A methionine in a surface loop marks the site studied here on YtxJ, a bacillithiol system redox-active protein from an Acidobacteriota bacterium. An 86-residue minibinder was varied against it, and each mutant was compared with the best design so far, termed the baseline. All structures and binding outcomes were computed, and none was measured.

Target sequence: MTTYQEIESKTKLEELIRSTREHPLLIFKHSNSCGISNRAFDEFQKYLDTPESASVGNYVIVVQNSREASDELERLTGIRHESPQAILVNKGKAIWSDSHMALKKGLLLDALKNLSL

Starting binder: QKYKILREVFRSHKHGAQALLIAEKNGEKVYLLYMDEDEGDPDFPYAEERLKEQTKEDFKEAIEIFLGDGKINDEQKNKMMDIANQ

In the starting model, the binder's third strand lay against target I36 and H100, and its first helix covered target G35, I36, R39 and the methionine, M101. Binder loops reached target R80, H81, S83, D98 and S99. All substitutions below were in the binder.

## Mutant 1: A47→E and L67→R

Neither A47, in a loop, nor L67, in the first helix, had a steady target contact. The pair produced tighter predicted binding and became the baseline. E47 formed a salt bridge with target R80, and binder D38 gained one with target R67, while the binder's own new arginine made no lasting contact. Better charge pairing was a plausible cause, although neither substitution was tested alone.

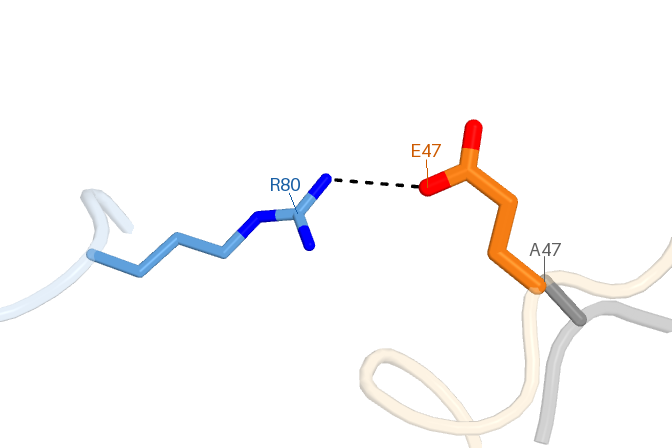
A47→E beside target R80, with the old side chain gray, the new one orange and target residues blue, as in all close-ups. These views use one predicted model apiece and draw its polar contacts as dashes; only those that persist from model to model count as bonds in the text.

## Mutant 2: I65→F and D69→N

In the first helix, I65 packed against target G35, I36, R39 and M101, and D69 hydrogen-bonded to the G35 backbone. With both replaced, the modelled grip was loosened greatly. F65 kept the same neighbors, but N69 only grazed G35. A backbone NH favors a carboxylate over a neutral amide, which may explain the lost bond, and the larger ring may also have fitted poorly.

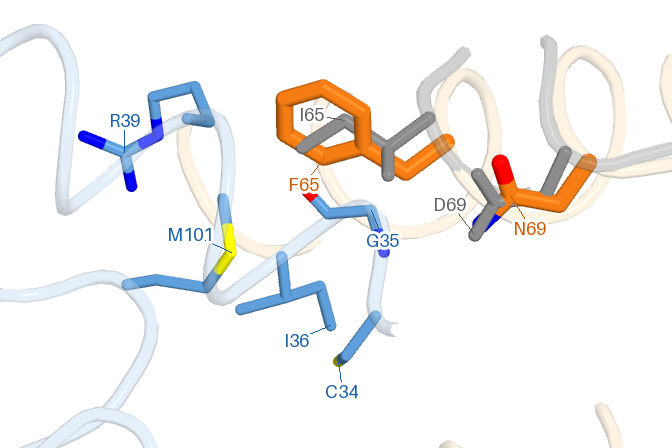
I65→F and D69→N with target C34, G35, I36, R39 and M101.

## Mutant 3: L33→F and E47→D

Strand residue L33 rested on target I36 and H100, and E47 paired with target R80. The computed call was that binding went down. Both new residues kept those partners, but binder D38 lost its bridge to target R67, and binder Q54 left target M101. A bulkier ring or a shorter acid may have shifted the binder slightly.

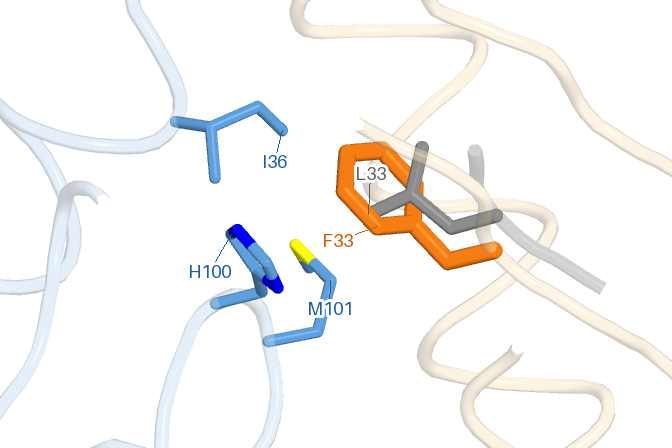
L33→F with target I36, H100 and M101.

## Mutant 4: E37→Y and E47→S

Loop residue E37 formed a salt bridge with target R67 and a hydrogen bond with target H81, while E47 bridged to target R80. By the prediction, this mutant may well bind less tightly than the baseline. Y37 lay against target H81, E82 and S83, and S47 had no steady partner. Aromatic packing apparently did not repay the loss of charge pairing with the arginines.

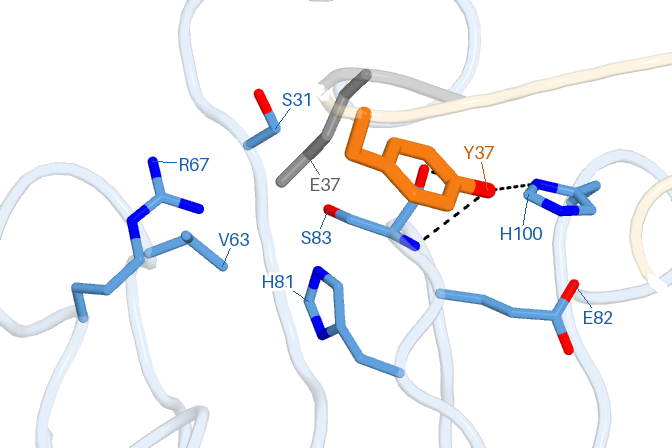
E37→Y with target S31, R67, H81, E82, S83 and H100.

## Mutant 5: L33→N and E47→S

These substitutions replaced the leucine on target I36 and H100 and the glutamate at target R80. Predicted affinity declined sharply. N33 scarcely reached either of the leucine's partners, and S47 again made no stable contact. The fall exceeded that of mutant 4, which shared E47→S, suggesting that a small polar amide covered this greasy patch poorly.

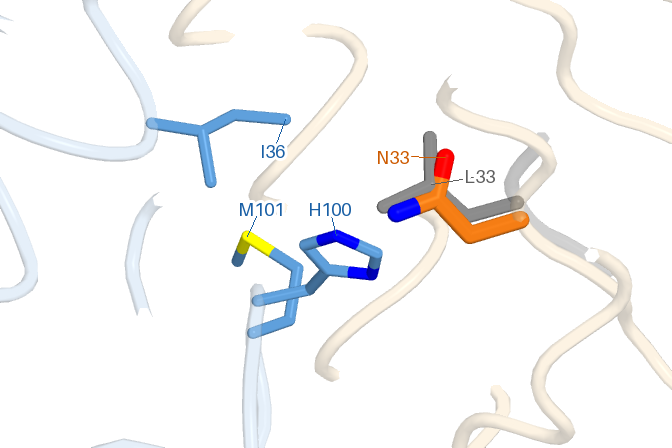
L33→N with target I36, H100 and M101.

## Mutant 6: E37→Y and F66→L

E37 engaged target R67 and H81, and F66, in the first helix, packed against target I36. The changes produced much weaker modelled binding. Y37 lay against target H81, E82 and H100 and hydrogen-bonded to H100 and the S83 backbone, but L66 lost touch with the target. The tyrosine's new bonds probably could not offset the missing salt bridge and the reduced cover over I36.

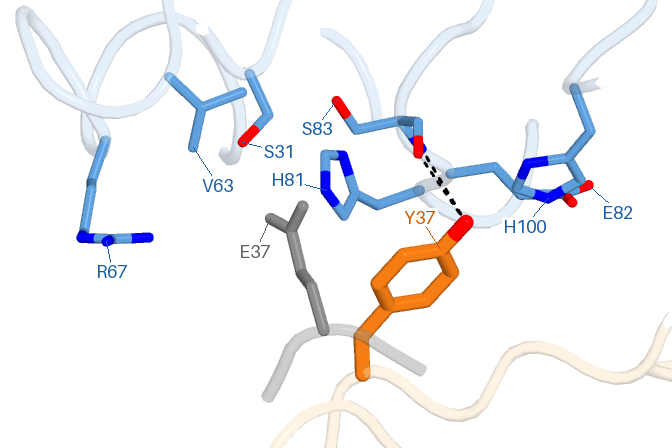
E37→Y among target S31, R67, H81, E82, S83 and H100.

## Mutant 7: A62→F and I65→Q

A62 sat against target M101, about a helical turn from I65 and its patch of target G35, I36, R39 and M101. The predicted hold on the target was loosened drastically. The model could not place this binder reliably, so no new contacts could be assigned. Crowding by phenylalanine and burial of a polar glutamine were both possible causes.

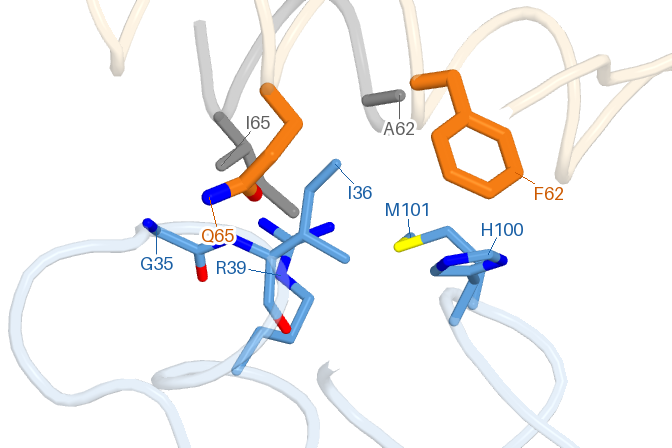
A62→F and I65→Q with target G35, I36, R39, H100 and M101.

## Mutant 8: K71→L and D82→E

Loop residue K71 and second-helix residue D82 both lacked steady target contacts. The computed call was that binding went up, and this mutant became the baseline. Neither new side chain engaged the target, so the contacts did not explain the gain. An effect on the binder's own fold was conceivable, since glutamate suits helices better than aspartate.

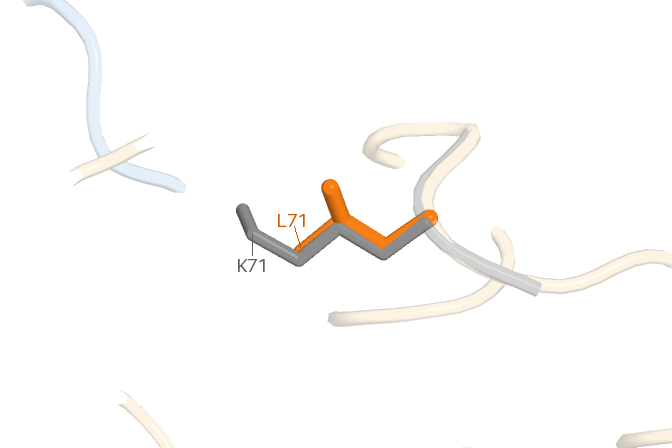
K71→L, with no target residue near enough to be drawn.

## Mutant 9: R50→Y and E61→K

Loop residue R50 lay against the like-charged target R80 and formed a salt bridge with target E82. Helix residue E61 paired with target R39 and touched M101. The model indicated that this mutant may well bind far less tightly than the baseline. Y50 still lay on R80 and K61 on M101, but their salt bridges were gone. Binder L33 also left target H100, while binder E49 gained a backbone hydrogen bond to R80. Placing a positive charge near R39 was a likely contributor.

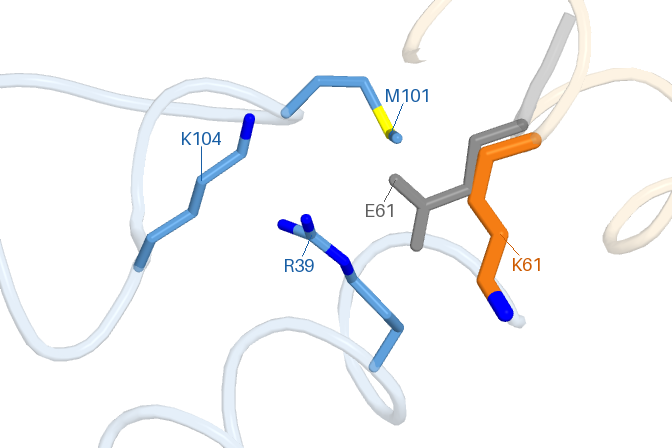
E61→K with target R39, M101 and K104.

## Mutant 10: H15→N and K52→R

Loop residue H15 only brushed target S33, whereas K52, in another loop, formed a salt bridge with target D98 and hydrogen bonds with S99. Predicted affinity held about steady, and the baseline was retained. N15 remained marginal, and R52 paired with target E82 instead. One acidic partner seemed able to stand in for another.

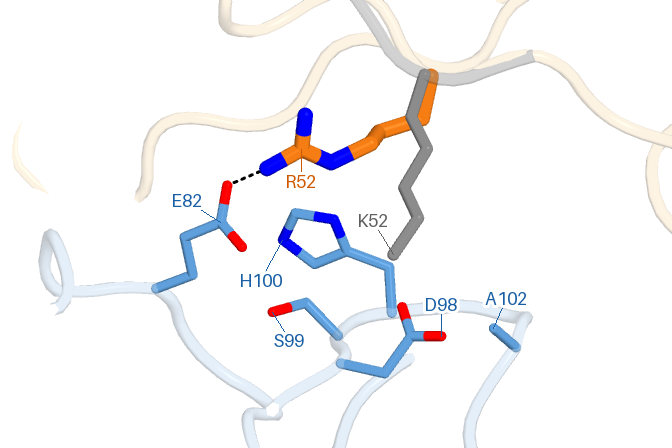
K52→R with target E82, D98, S99, H100 and A102.

## Mutant 11: E47→Q and D69→S

E47 bridged to target R80, and D69 bonded to the target G35 backbone. The pair produced weaker computed binding. Q47 had no steady contact, S69 barely reached G35, and binder D38 lost target R67. Binder E61 gained a bridge to target K104 and binder A62 packed against M101, apparently without making up for the missing carboxylates.

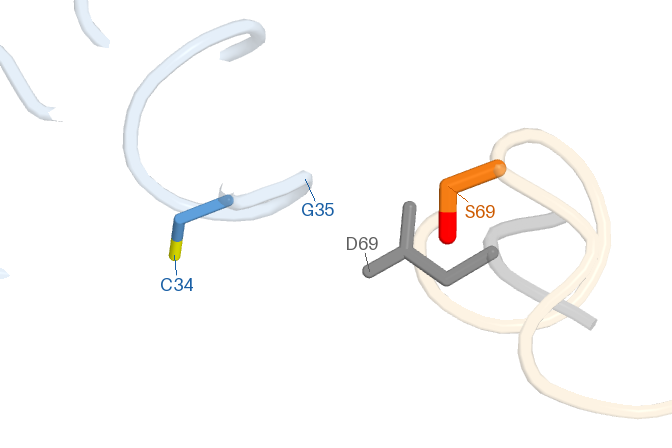
D69→S with target C34 and G35.

## Mutant 12: E47→L and R50→M

Both original residues touched target R80, and R50 also paired with target E82. The modelled grip was kept roughly as it was, so the baseline stood. L47 made no steady contact, M50 only skimmed R80, and binder E49 lost its bridge to R80. Binder K52 moved from target D98 to E82 and H100. The E47 bridge was thus dispensable here, perhaps because repulsion between R50 and R80 vanished with it.

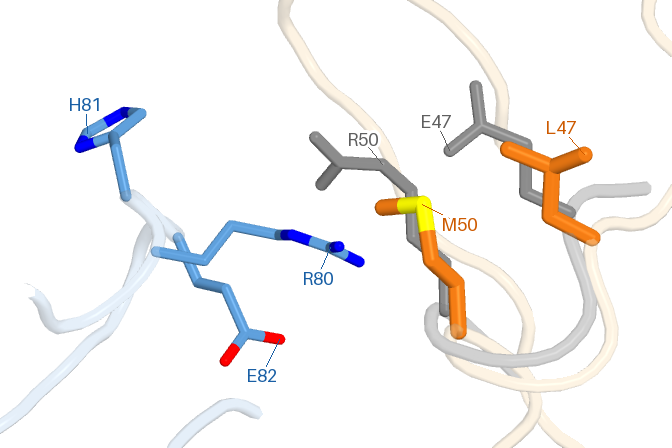
E47→L and R50→M with target R80, H81 and E82.

## Mutant 13: L33→I and R50→F

L33 lay on target I36 and H100, and R50 met target R80 and E82. The predicted call was that binding went down. I33 made only glancing contact with I36 and M101, and F50 rested on R80 without the bridge to E82. Binder E49 traded its R80 salt bridge for a backbone hydrogen bond, and binder K52 lost the target S99 backbone. Isoleucine's branching may have suited the patch less well, although the ring at position 50 could share the blame.

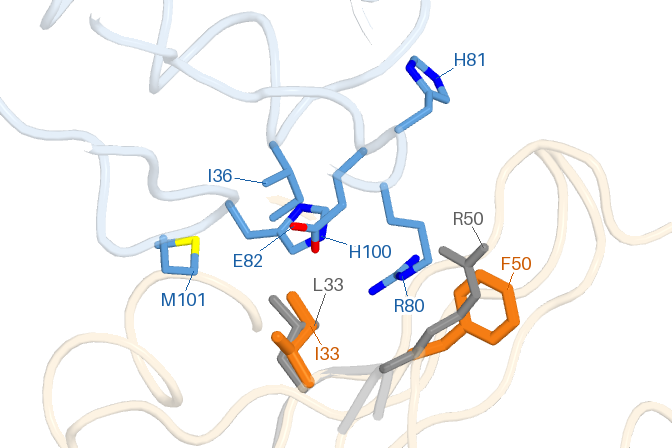
L33→I and R50→F with target I36, R80, H81, E82, H100 and M101.

## Mutant 14: D38→W and E49→Y

These loop acids formed salt bridges, D38 with target R67 and E49 with target R80. According to the model, the mutant may well bind about as tightly as the baseline, which was kept. W38 packed against target V63, R67 and H81, Y49 lay on R80, and binder R50 no longer held its charge close to R80. Aromatic rings stack well on arginine, which may have balanced the lost bridges.

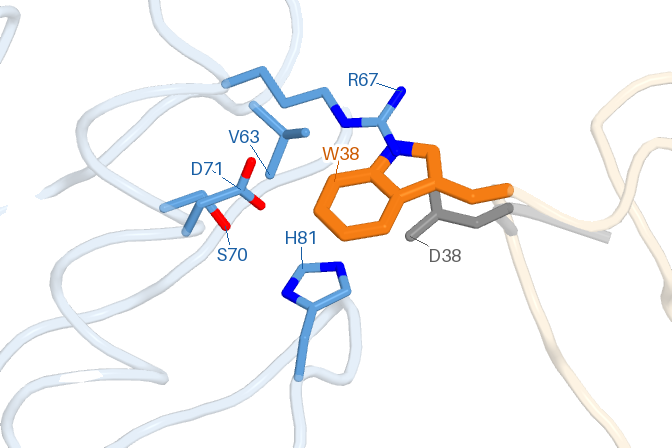
D38→W with target V63, R67, S70, D71 and H81.

## Mutant 15: E49→Y and I65→E

E49 paired with target R80, and I65 filled the space among target G35, I36, R39 and M101. Computed affinity declined. Y49 stayed on R80, while E65 lost M101 and formed no salt bridge with R39. Binder K52 also lost the target S99 backbone. Since E49→Y had been tolerated in mutant 14, a charge in the hydrophobic position 65 was the likelier cause.

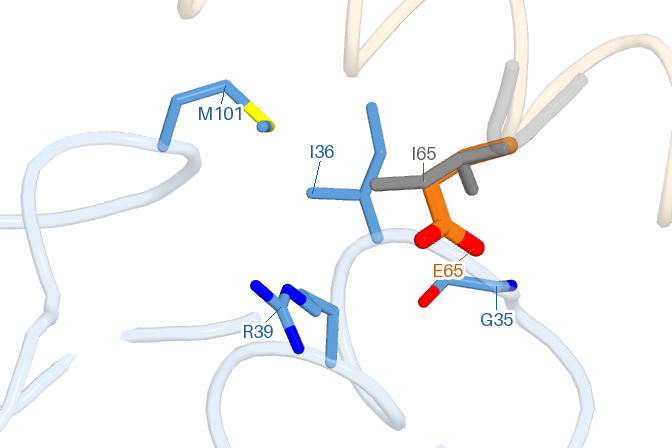
I65→E with target G35, I36, R39 and M101.

## Mutant 16: H15→G and E47→S

H15 lay at the fringe of the site, by target S33, and E47 bridged to target R80. The substitutions produced weaker predicted binding. Neither new residue had a steady contact. Unlike mutant 12, this one removed the acid while keeping binder R50, possibly leaving its repulsion with R80 less well offset. Glycine may also have made its loop more mobile.

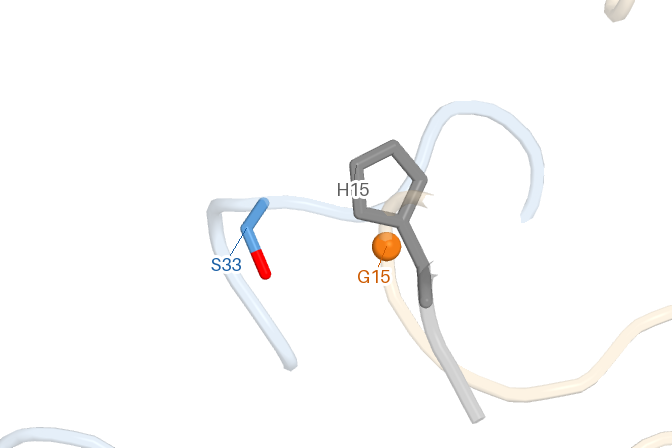
H15→G near target S33.

## Mutant 17: Q54→R and D69→S

Loop residue Q54 lay against target M101, and D69 bonded to the target G35 backbone. The modelled grip was loosened greatly. R54 kept M101 and bonded to the target S99 backbone, while S69 again barely met G35. Binder K52 lost that S99 bond and swapped target D98 for E82, and binder D58 left M101, although E61 gained target K104 and A62 met M101. The arginine may have displaced K52, compounding the loss at G35.

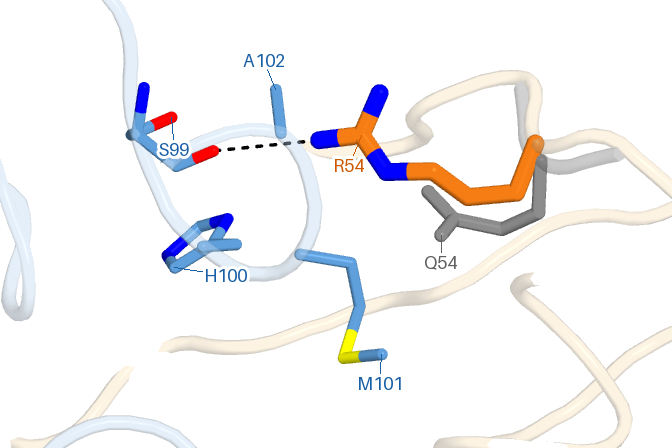
Q54→R with target S99, H100, M101 and A102.

## Design preferences at this site

The best design was mutant 8, which carried A47→E, L67→R, K71→L and D82→E. It was predicted to bind better than the starting binder, with a confidently modelled interface.

Final binder: QKYKILREVFRSHKHGAQALLIAEKNGEKVYLLYMDEDEGDPDFPYEEERLKEQTKEDFKEAIEIFRGDGLINDEQKNKMMEIANQ

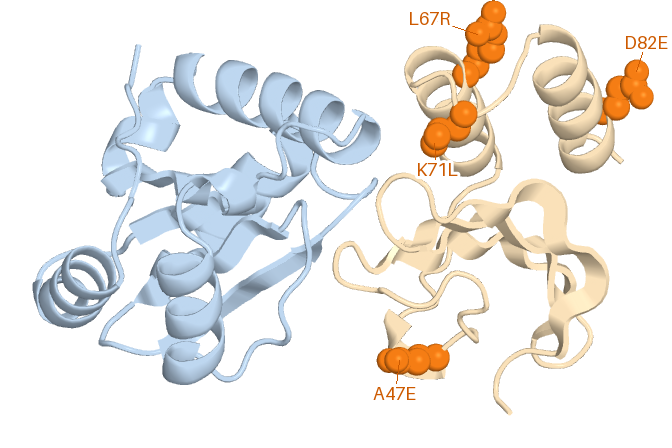
The final complex, with the target pale blue, the binder pale orange and side chains that differ from the start as orange spheres.

Because substitutions came in pairs, preferences at single positions remained inferences. The predictions favored a closely fitted hydrophobic center over target I36, H100 and M101, formed by binder L33, I65, F66 and the unvaried M35, with a small residue at position 62. Every mutant that altered L33, I65 or F66 fared worse, whether the replacement was polar, bulkier or similarly greasy.

Around this center, the predictions favored acids: binder D69 at the target G35 backbone, E61 at target R39, and E37 at target R67 and H81. The outer loops were more forgiving. Position 52 accepted lysine or arginine facing a target acid, and positions 38 and 49 together accepted aromatics against the target arginines. An acid at position 47 was favored as long as R50 remained beside target R80.

The modelled results argued against polar or charged residues in the center, a positive charge facing target R39, and neutral replacements for E37 or D69. They also gave no support to aromatics at position 50 or arginine at position 54.